User: The target is a sigma factor 70 region 1.1 domain-containing protein of RNA polymerase, from an unclassified Candidatus Eisenbacteria bacterium. The binder is an antibody Fv, VH plus VL.
Target sequence: MVRLGKEDAEQLLKGKTPREIYEIVRDRVSKAPDASINDFFETLDWVVKEGYATEEELEAVEEENN
Starting Fv: VH: QVQLVQSGAEVKKPGSSVKVSCKASGGTISNIIISWVRQAPGQGLEWMGWILPFLSKGNYAQKFQGRVIITADESSNTAYMELNSLKSEDTAVYYCAKLSFDKDSALWSRLTFYMGIWGQGTMVTVSS VL: DIVLTQTPLSLPVSLGDQASISCRSSQSLEDDDGRSSLHWYLQKPGQSPKLLIYKVSNRASGVPDRFSGSGSGTDFTLKISRVEAEDLGVYFCSQTLTPFTITFGAGTKLELK

Modelled complex:
Amino acid sequence: MVRLGKEDAEQLLKGKTPREIYEIVRDRVSKAPDASINDFFETLDWVVKEGYATEEELEAVEEENN
Amino acid sequence: QVQLVQSGAEVKKPGSSVKVSCKASGGTISNIIISWVRQAPGQGLEWMGWILPFLSKGNYAQKFQGRVIITADESSNTAYMELNSLKSEDTAVYYCAKLSFDKDSALWSRLTFYMGIWGQGTMVTVSS
Amino acid sequence: DIVLTQTPLSLPVSLGDQASISCRSSQSLEDDDGRSSLHWYLQKPGQSPKLLIYKVSNRASGVPDRFSGSGSGTDFTLKISRVEAEDLGVYFCSQTLTPFTITFGAGTKLELK
Repeated sequence: MVRLGKEDAEQLLKGKTPREIYEIVRDRVSKAPDASINDFFETLDWVVKEGYATEEELEAVEEENN
Repeated sequence: QVQLVQSGAEVKKPGSSVKVSCKASGGTISNIIISWVRQAPGQGLEWMGWILPFLSKGNYAQKFQGRVIITADESSNTAYMELNSLKSEDTAVYYCAKLSFDKDSALWSRLTFYMGIWGQGTMVTVSS
Repeated sequence: DIVLTQTPLSLPVSLGDQASISCRSSQSLEDDDGRSSLHWYLQKPGQSPKLLIYKVSNRASGVPDRFSGSGSGTDFTLKISRVEAEDLGVYFCSQTLTPFTITFGAGTKLELK
């Protein structure tokens, strides 16, 4: 489940690095009162679908965190 | 490689609570999923719930809803499982485990998880 | 809840025997991509469980190739081609069909005759 509106997403995500995008998504999902782990993953899928980051770029960020 | 080290054995009376810790080393817990599983003496494995530490809310097995609280403290790199209103049937070894995955799907929401890394276990004995 | 039924519950063997353990699910474990979320763990005496096989047939790191997993849908099998002493213990199947509950089979104790 995406917690960002289109206009919010463009303003927040455009021009950001994959690390920054990951942290923005993490922060937004953590603040949503009914968010689940699946909402976080679905939001990452949406970020890739909309072209703000690639799957490989987000995987690299996740690898650095683990 | 992340390692999980759990707190020591506990003996508790019925009606009390226990809080078991699971400290990560060799990595940070912030973006890993920690799961809790218990095993009564001579019996099988029973999943209790999981947490992704940056989310403030655990996800619990229905059997334990209302009695278990799973939390994490990112600053101490430690996850916790608290079980309330203990009964003798809660006597068990309690394990934490990191959920692992390999990225074999284009979709993050379709990853399959499995328990790749386990803590050493914490014996909790509930007796009067 | 998804129920996993393991058979047999006890499997006496001699070293060098082939062993076979079954896990049957009360419902299909296939996801939308056709992959099954069925895993196997080995718990040796006095130890924590350890991942043995994930996603039906993938061996975890360090697991010898005498271990193999197979199956789909509701029926799954773990095979050991030649049992060694280090293989003794309790084998559990487990499912992680997202996004919900994790369940385990009751376990199969592999022990010497």
What does the binding site look like?

Expert: It is a largely helical surface with two characters. One part is greasy, centred on target Ile37, Phe40, Phe41, Leu44 and Leu58, with Arg26 and a short loop, Ala32 to Ser36, alongside. The other is acidic: target Glu42, Asp45, Glu55, Glu59 and Glu62. In the starting model, VH does nearly all the work. CDR-H2 covers the Ile37 side, while CDR-H3 reaches Phe41 and the acids. Residues are numbered sequentially along each chain, not by an antibody scheme. All structures and binding effects here are computed estimates, and only experiments could confirm them.

User: Take VH Leu52 to Tyr in CDR-H2 with VH Trp108 to Phe in CDR-H3. Does this mutant lose predicted affinity for the target?

Expert: No, it is predicted to gain affinity, so both mutations carry forward into the current lead. Tyr52 still rests against target Ile37, as Leu52 did. Phe108 keeps Phe41, Leu44, Leu58 and Glu59, swaps Glu62 for Glu55, and retains its backbone hydrogen bond to Asp45. A smaller aromatic ring probably still suits this greasy patch, but the pair was tested together, so neither mutation earns the credit alone.

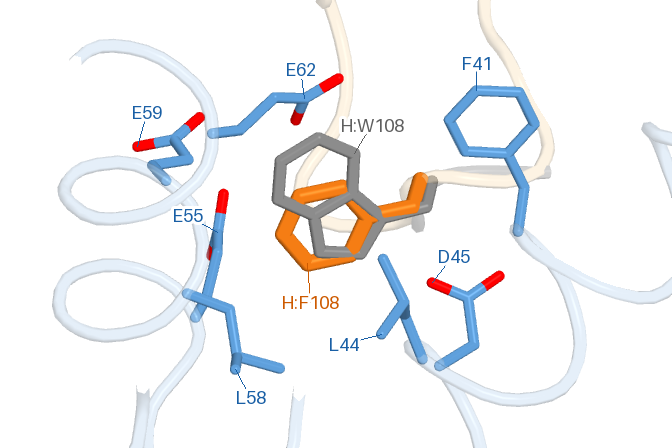
VH Trp108 to Phe, with the old side chain in gray, the new one in orange, and target Phe41, Leu44, Asp45, Glu55, Leu58, Glu59 and Glu62 in blue. These views use one predicted model apiece and draw its polar contacts as dashes; the discussion ignores those that don't recur across predictions.

User: Next, VH Phe54 to Leu in CDR-H2 plus VH Ser105 to Tyr in CDR-H3. Compared with the current lead, has predicted binding improved?

Expert: No, predicted binding has declined, and the lead stays as it was. Phe54 touches target Tyr22, Arg26 and Phe40, and its backbone hydrogen-bonds to Arg26. Leu54 keeps only the Arg26 packing. Residue 105 merely grazes Glu55 either way. The likely reason is that leucine, smaller and without a ring, covers less of this patch, though the double mutant cannot prove it.

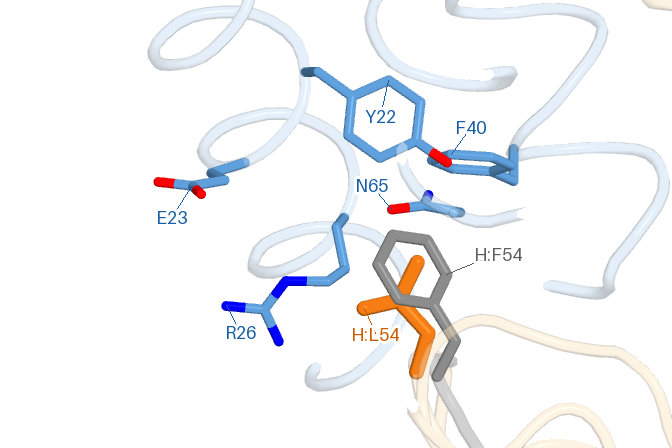
VH Phe54 to Leu, near target Tyr22, Glu23, Arg26, Phe40 and Asn65.

User: What about VH Phe54 to Ile with VH Lys57 to Ala, both in CDR-H2? Can that be regarded as beneficial for predicted engagement of the target?

Expert: No, it is predicted to be detrimental, and neither mutation is kept. Ile54, like Leu54 before it, retains Arg26 but loses Tyr22 and Phe40. The Lys57 side chain hydrogen-bonds to the backbone of target Val29, Ala32 and Ala35. Alanine has no polar group to replace those bonds, and only brushes Ala35 and Ile37. Both losses plausibly hurt, in shares this mutant cannot separate.

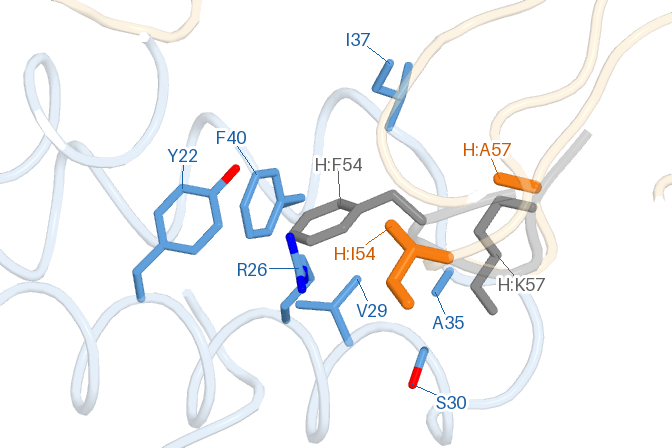
VH Lys57 to Ala and Phe54 to Ile, near target Tyr22, Arg26, Val29, Ser30, Ala35, Ile37 and Phe40.

User: Now VH Leu55 to Thr in CDR-H2 and VH Ser109 to Asp in CDR-H3. Is this mutant an improvement over the current lead for predicted binding?

Expert: No, it is a large predicted step backward, so the lead is unchanged. Leu55 sits against target Arg26, Ile37 and Phe40. Ser109 lies on Phe41 and Glu42 and hydrogen-bonds to Asp45 through both backbone and side chain. The model cannot place either replacement reliably, so there are no new contacts to read. One reasonable inference is that aspartate's negative charge is unwelcome beside Glu42 and Asp45, but threonine may contribute too.

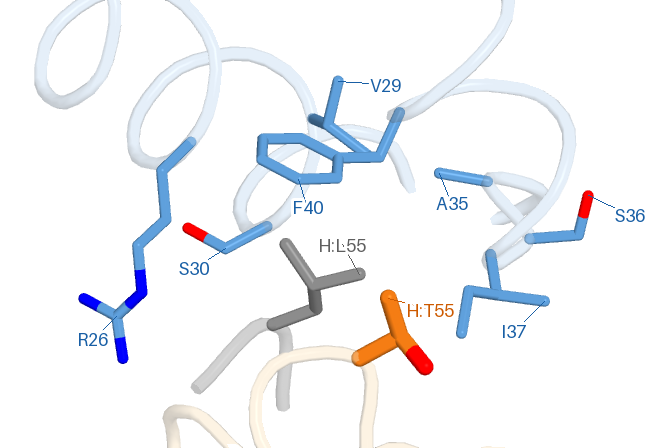
VH Leu55 to Thr, near target Arg26, Val29, Ser30, Ala35, Ser36, Ile37 and Phe40.

User: Consider VH Phe113 to Tyr in CDR-H3 with VL Phe100 to Arg in CDR-L3. Does the mutant lose predicted affinity?

Expert: No, predicted affinity is about the same, and the lead stays as it was. Residue 113 only skims target Phe41, as Phe or as Tyr. VL Phe100 leans on target Asn38, a contact Arg100 gives up. VH Phe101 also loses Glu62. With so little riding on either mutated position in this model, a small net effect is unsurprising.

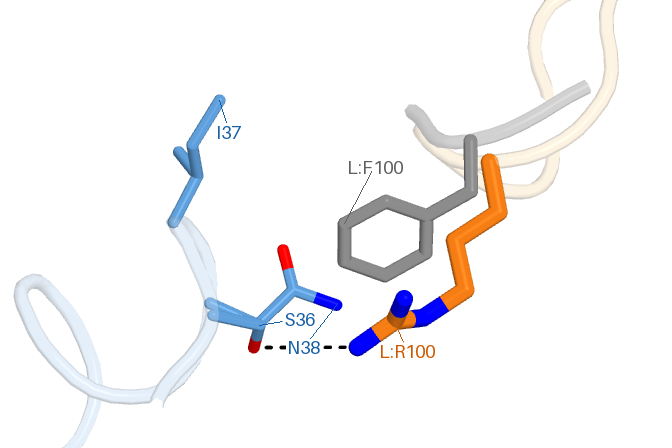
VL Phe100 to Arg, near target Ser36, Ile37 and Asn38.

User: Then VH Lys103 to His and VH Ser109 to Tyr, both in CDR-H3. Has predicted binding improved on the current lead?

Expert: No, it is predicted to have declined, and both mutations are dropped. Lys103 forms salt bridges with target Glu55 and Glu59; His103 keeps contact with Glu59 and gains a hydrogen bond to Glu62, but no salt bridge. Tyr109 loses the hydrogen bonds to Asp45 and skims the surface. Histidine is usually less positively charged than lysine, which probably matters here, alongside the bulkier residue 109.

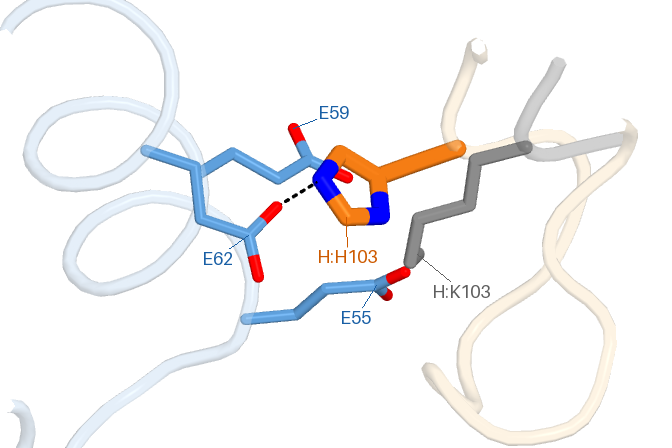
VH Lys103 to His, near target Glu55, Glu59 and Glu62.

User: How about VH Ile33 to Asn in CDR-H1 together with VH Leu111 to Trp in CDR-H3? Is it beneficial for predicted engagement?

Expert: It is predicted to be inconsequential, and the lead is kept. Ile33 has no steady target contact in the lead, and Asn33 only brushes Ile37. Trp111 trades target Phe41 for Glu59. Nearby, Lys103 exchanges its Glu55 salt bridge for ones with Glu62 and Glu63. These gains and losses may roughly cancel.

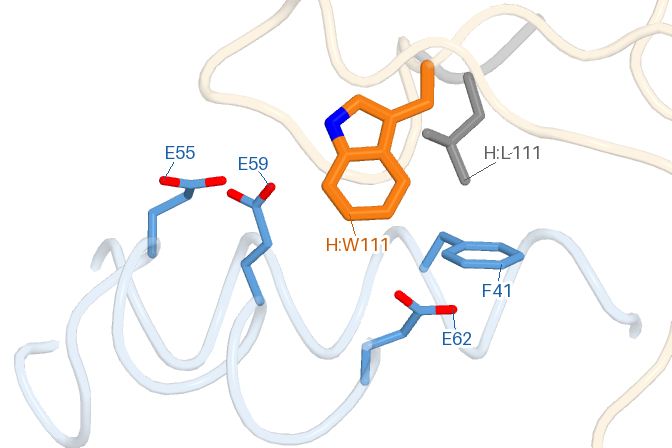
VH Leu111 to Trp, near target Phe41, Glu55, Glu59 and Glu62.

User: Next, VH Tyr52 to Glu in CDR-H2 with VH Ser109 to Asp in CDR-H3. Is that an improvement over the current lead in predicted binding?

Expert: No, it is predicted to be a large step backward, and the lead stands. Tyr52 rests on target Ile37, and Ser109 holds Phe41, Glu42 and Asp45. Neither new side chain is placed with confidence. Putting a charged glutamate against greasy Ile37, and an aspartate beside target acids, would both be expected to cost affinity; the two remain tangled.

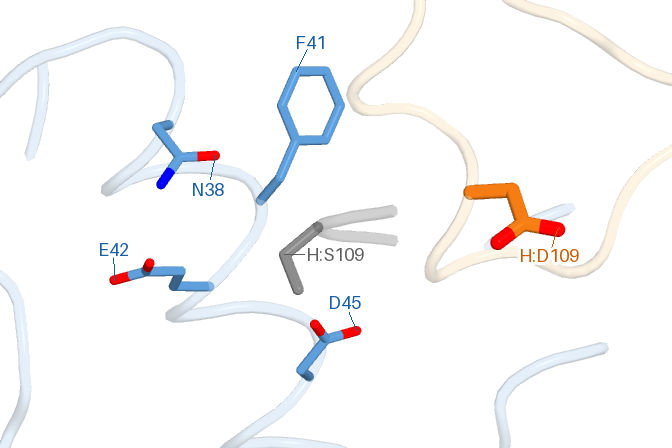
VH Ser109 to Asp, laid onto the earlier design's pose, near target Asn38, Phe41, Glu42 and Asp45.

User: Take VH Asn31 to Ala in CDR-H1 and VH Ala106 to Ser in CDR-H3. Does this lose predicted affinity?

Expert: No, affinity is predicted to be roughly preserved, so the lead does not change. The Asn31 side chain hydrogen-bonds to the backbone of target Asn65. Ala31 cannot, and just grazes Asn65 and Asn66. Residue 106 lightly touches Asp45 and Glu55 before and after. The lost bond probably counts for little at this edge of the site, unless Ser106 offsets it.

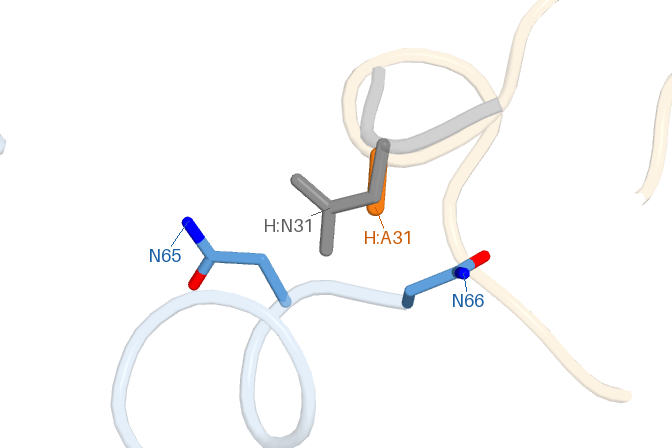
VH Asn31 to Ala, near target Asn65 and Asn66.

User: And VH Phe101 to Ile with VH Leu111 to Val, both in CDR-H3? Has predicted binding improved?

Expert: Yes, predicted binding has improved, and both mutations join the current lead. The contacts don't explain why. Ile101 gives up Phe101's packing against target Glu62, Val111 keeps Leu111's place on Phe41, and Lys103 loses its packing on Glu55. The benefit belongs to the pair.

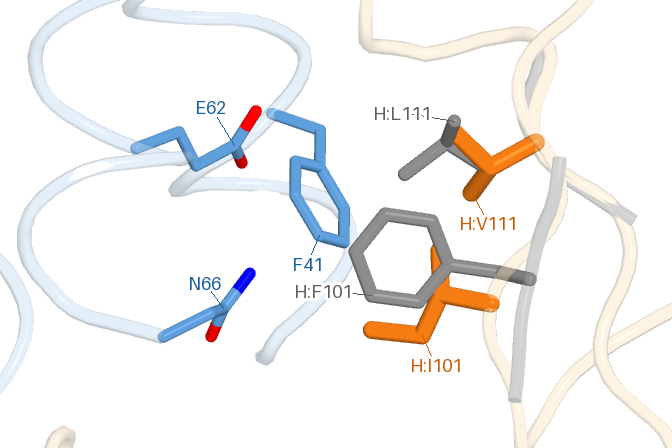
VH Leu111 to Val and Phe101 to Ile, near target Phe41, Glu62 and Asn66.

User: On that new lead, is VH Leu55 to Met in CDR-H2 with VH Ser109 to Thr in CDR-H3 beneficial for predicted engagement?

Expert: No, it is predicted to be strongly detrimental, and the lead is retained. Met55 keeps target Ile37 and Phe40 but loses Arg26. Thr109 preserves every contact Ser109 makes, including the hydrogen bonds to Asp45. VL Pro99 also loses Asn38. Such modest changes don't account for so large a drop.

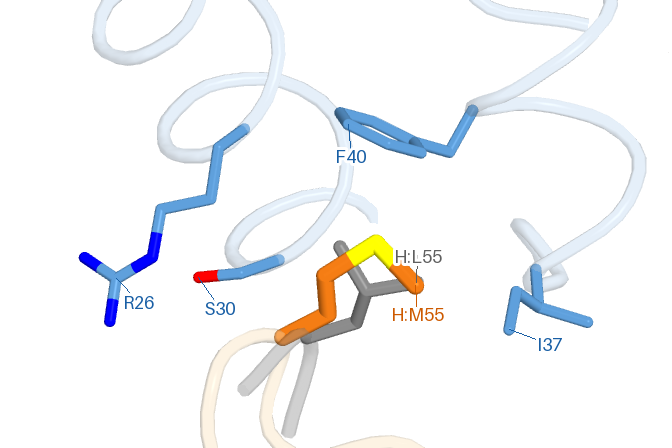
VH Leu55 to Met, near target Arg26, Ser30, Ile37 and Phe40.

User: Now VH Leu107 to Ser and VH Phe113 to Tyr, both in CDR-H3. Is this mutant an improvement over the current lead for predicted binding?

Expert: Yes, it is a predicted improvement, and both mutations carry forward. Leu107 sits against target Asp45; Ser107 only grazes Asp45 and Glu55. Tyr113 keeps Ile37 but releases Phe41, which Ile101 now covers, while VL Phe100 gains Ile37. Small, polar serine may simply suit an acidic neighbourhood better than leucine. Phe113 to Tyr was near neutral in its earlier pairing, but that doesn't settle its share here.

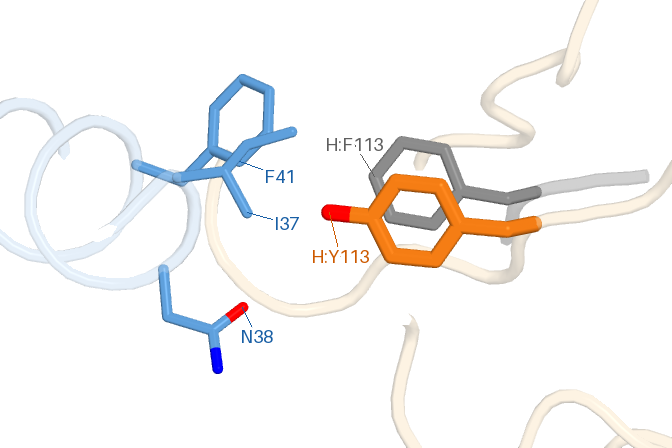
VH Phe113 to Tyr, near target Ile37, Asn38 and Phe41.

User: Try two tyrosines in CDR-H2: VH Phe54 to Tyr and VH Leu55 to Tyr. Does the mutant lose predicted affinity?

Expert: Yes, a large loss of affinity is predicted, and the lead is unchanged. Phe54 covers target Tyr22, Arg26 and Phe40, while Leu55 covers Arg26, Ile37 and Phe40; the backbones of both add hydrogen bonds, to Arg26 and Ser30 respectively. Neither tyrosine is confidently placed. The added bulk at 55 and polarity at both positions may fit this greasy patch poorly.

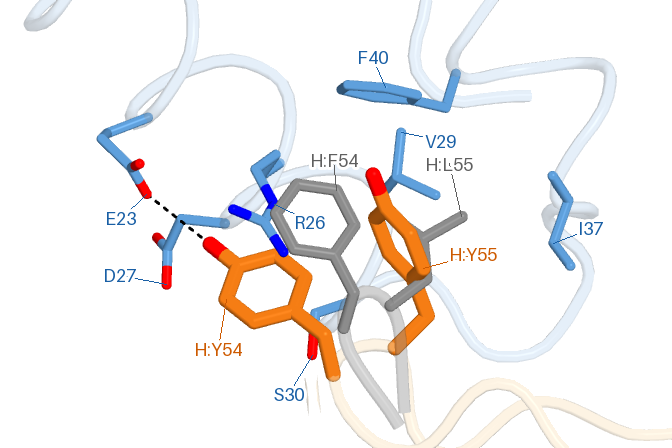
VH Leu55 to Tyr and Phe54 to Tyr, near target Glu23, Arg26, Asp27, Val29, Ser30, Ile37 and Phe40.

User: What of VH Tyr52 to His in CDR-H2 plus VH Ala106 to Met in CDR-H3? Has predicted binding improved on the current lead?

Expert: No, predicted binding has declined sharply, and neither mutation is kept. His52 still meets target Ile37, and residue 106 still grazes Glu55. Elsewhere, Ile101 loses Phe41 and Tyr113 loses Ile37. Those lost greasy contacts fit the direction of the result, but not obviously its size, and the culprit can't be singled out.

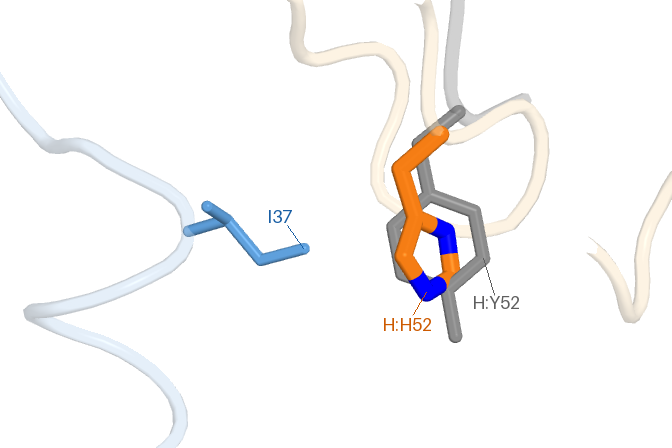
VH Tyr52 to His, near target Ile37.

User: And VH Tyr114 to Ala in CDR-H3 with VL Pro99 to Leu in CDR-L3? Is it beneficial for predicted engagement?

Expert: It is predicted to be inconsequential, leaving the lead as it was. VH residue 114 has no steady target contact before or after. VL Pro99 skims target Ile37 and Asn38, and Leu99 only Ile37. VL Phe100 loses Ser36 and Ile37, apparently at little cost.

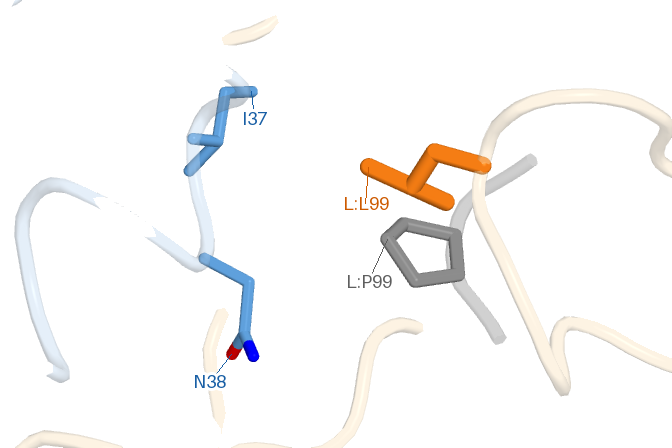
VL Pro99 to Leu, near target Ile37 and Asn38.

User: Which design comes out best overall?

Expert: The lead from the Leu107 to Ser and Phe113 to Tyr step, which also carries Leu52 to Tyr, Trp108 to Phe, Phe101 to Ile and Leu111 to Val, all in VH. Its predicted binding is far better than the starting design's, although confidence in the modelled interface is only moderate.
Final Fv: VH: QVQLVQSGAEVKKPGSSVKVSCKASGGTISNIIISWVRQAPGQGLEWMGWIYPFLSKGNYAQKFQGRVIITADESSNTAYMELNSLKSEDTAVYYCAKLSIDKDSASFSRVTYYMGIWGQGTMVTVSS VL: DIVLTQTPLSLPVSLGDQASISCRSSQSLEDDDGRSSLHWYLQKPGQSPKLLIYKVSNRASGVPDRFSGSGSGTDFTLKISRVEAEDLGVYFCSQTLTPFTITFGAGTKLELK

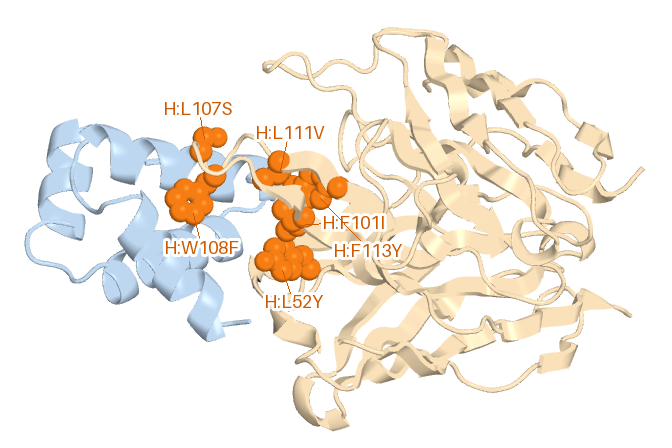
The whole final complex, with the target in pale blue, the binder in pale orange, and side chains that differ from the start as orange spheres.

User: So what does this target want from a binder?

Expert: The predictions favor a greasy CDR-H2 face on target Arg26, Ile37 and Phe40. Phe54 and Leu55 look best left alone: every mutant touching either is predicted to be worse, though always with a second mutation. Tyr suits position 52 over Ile37, where the pairs containing Glu or His fare badly.

In CDR-H3, the predictions favor an aromatic residue at 108 against Phe41, Leu44 and Leu58, and a small serine at 109 beside Glu42 and Asp45. Pairs with Asp, Tyr or Thr at 109 all decline, so avoid extra negative charge there, and treat even Thr with caution. Lysines at 103, facing Glu55 and Glu59, and at 57, bonding to the backbone of the Val29 to Ala35 stretch, appear worth keeping. Ile101, Ser107, Val111 and Tyr113 come with the improved pairs, so their separate merits remain open.

VH Asn31, Ile33 and Tyr114, and VL Pro99 and Phe100, look more forgiving, since the pairs that changed them stay about level. The broad lesson is to match grease with grease, meet the acids with positive charge or small polar groups, and keep negative charge away from them.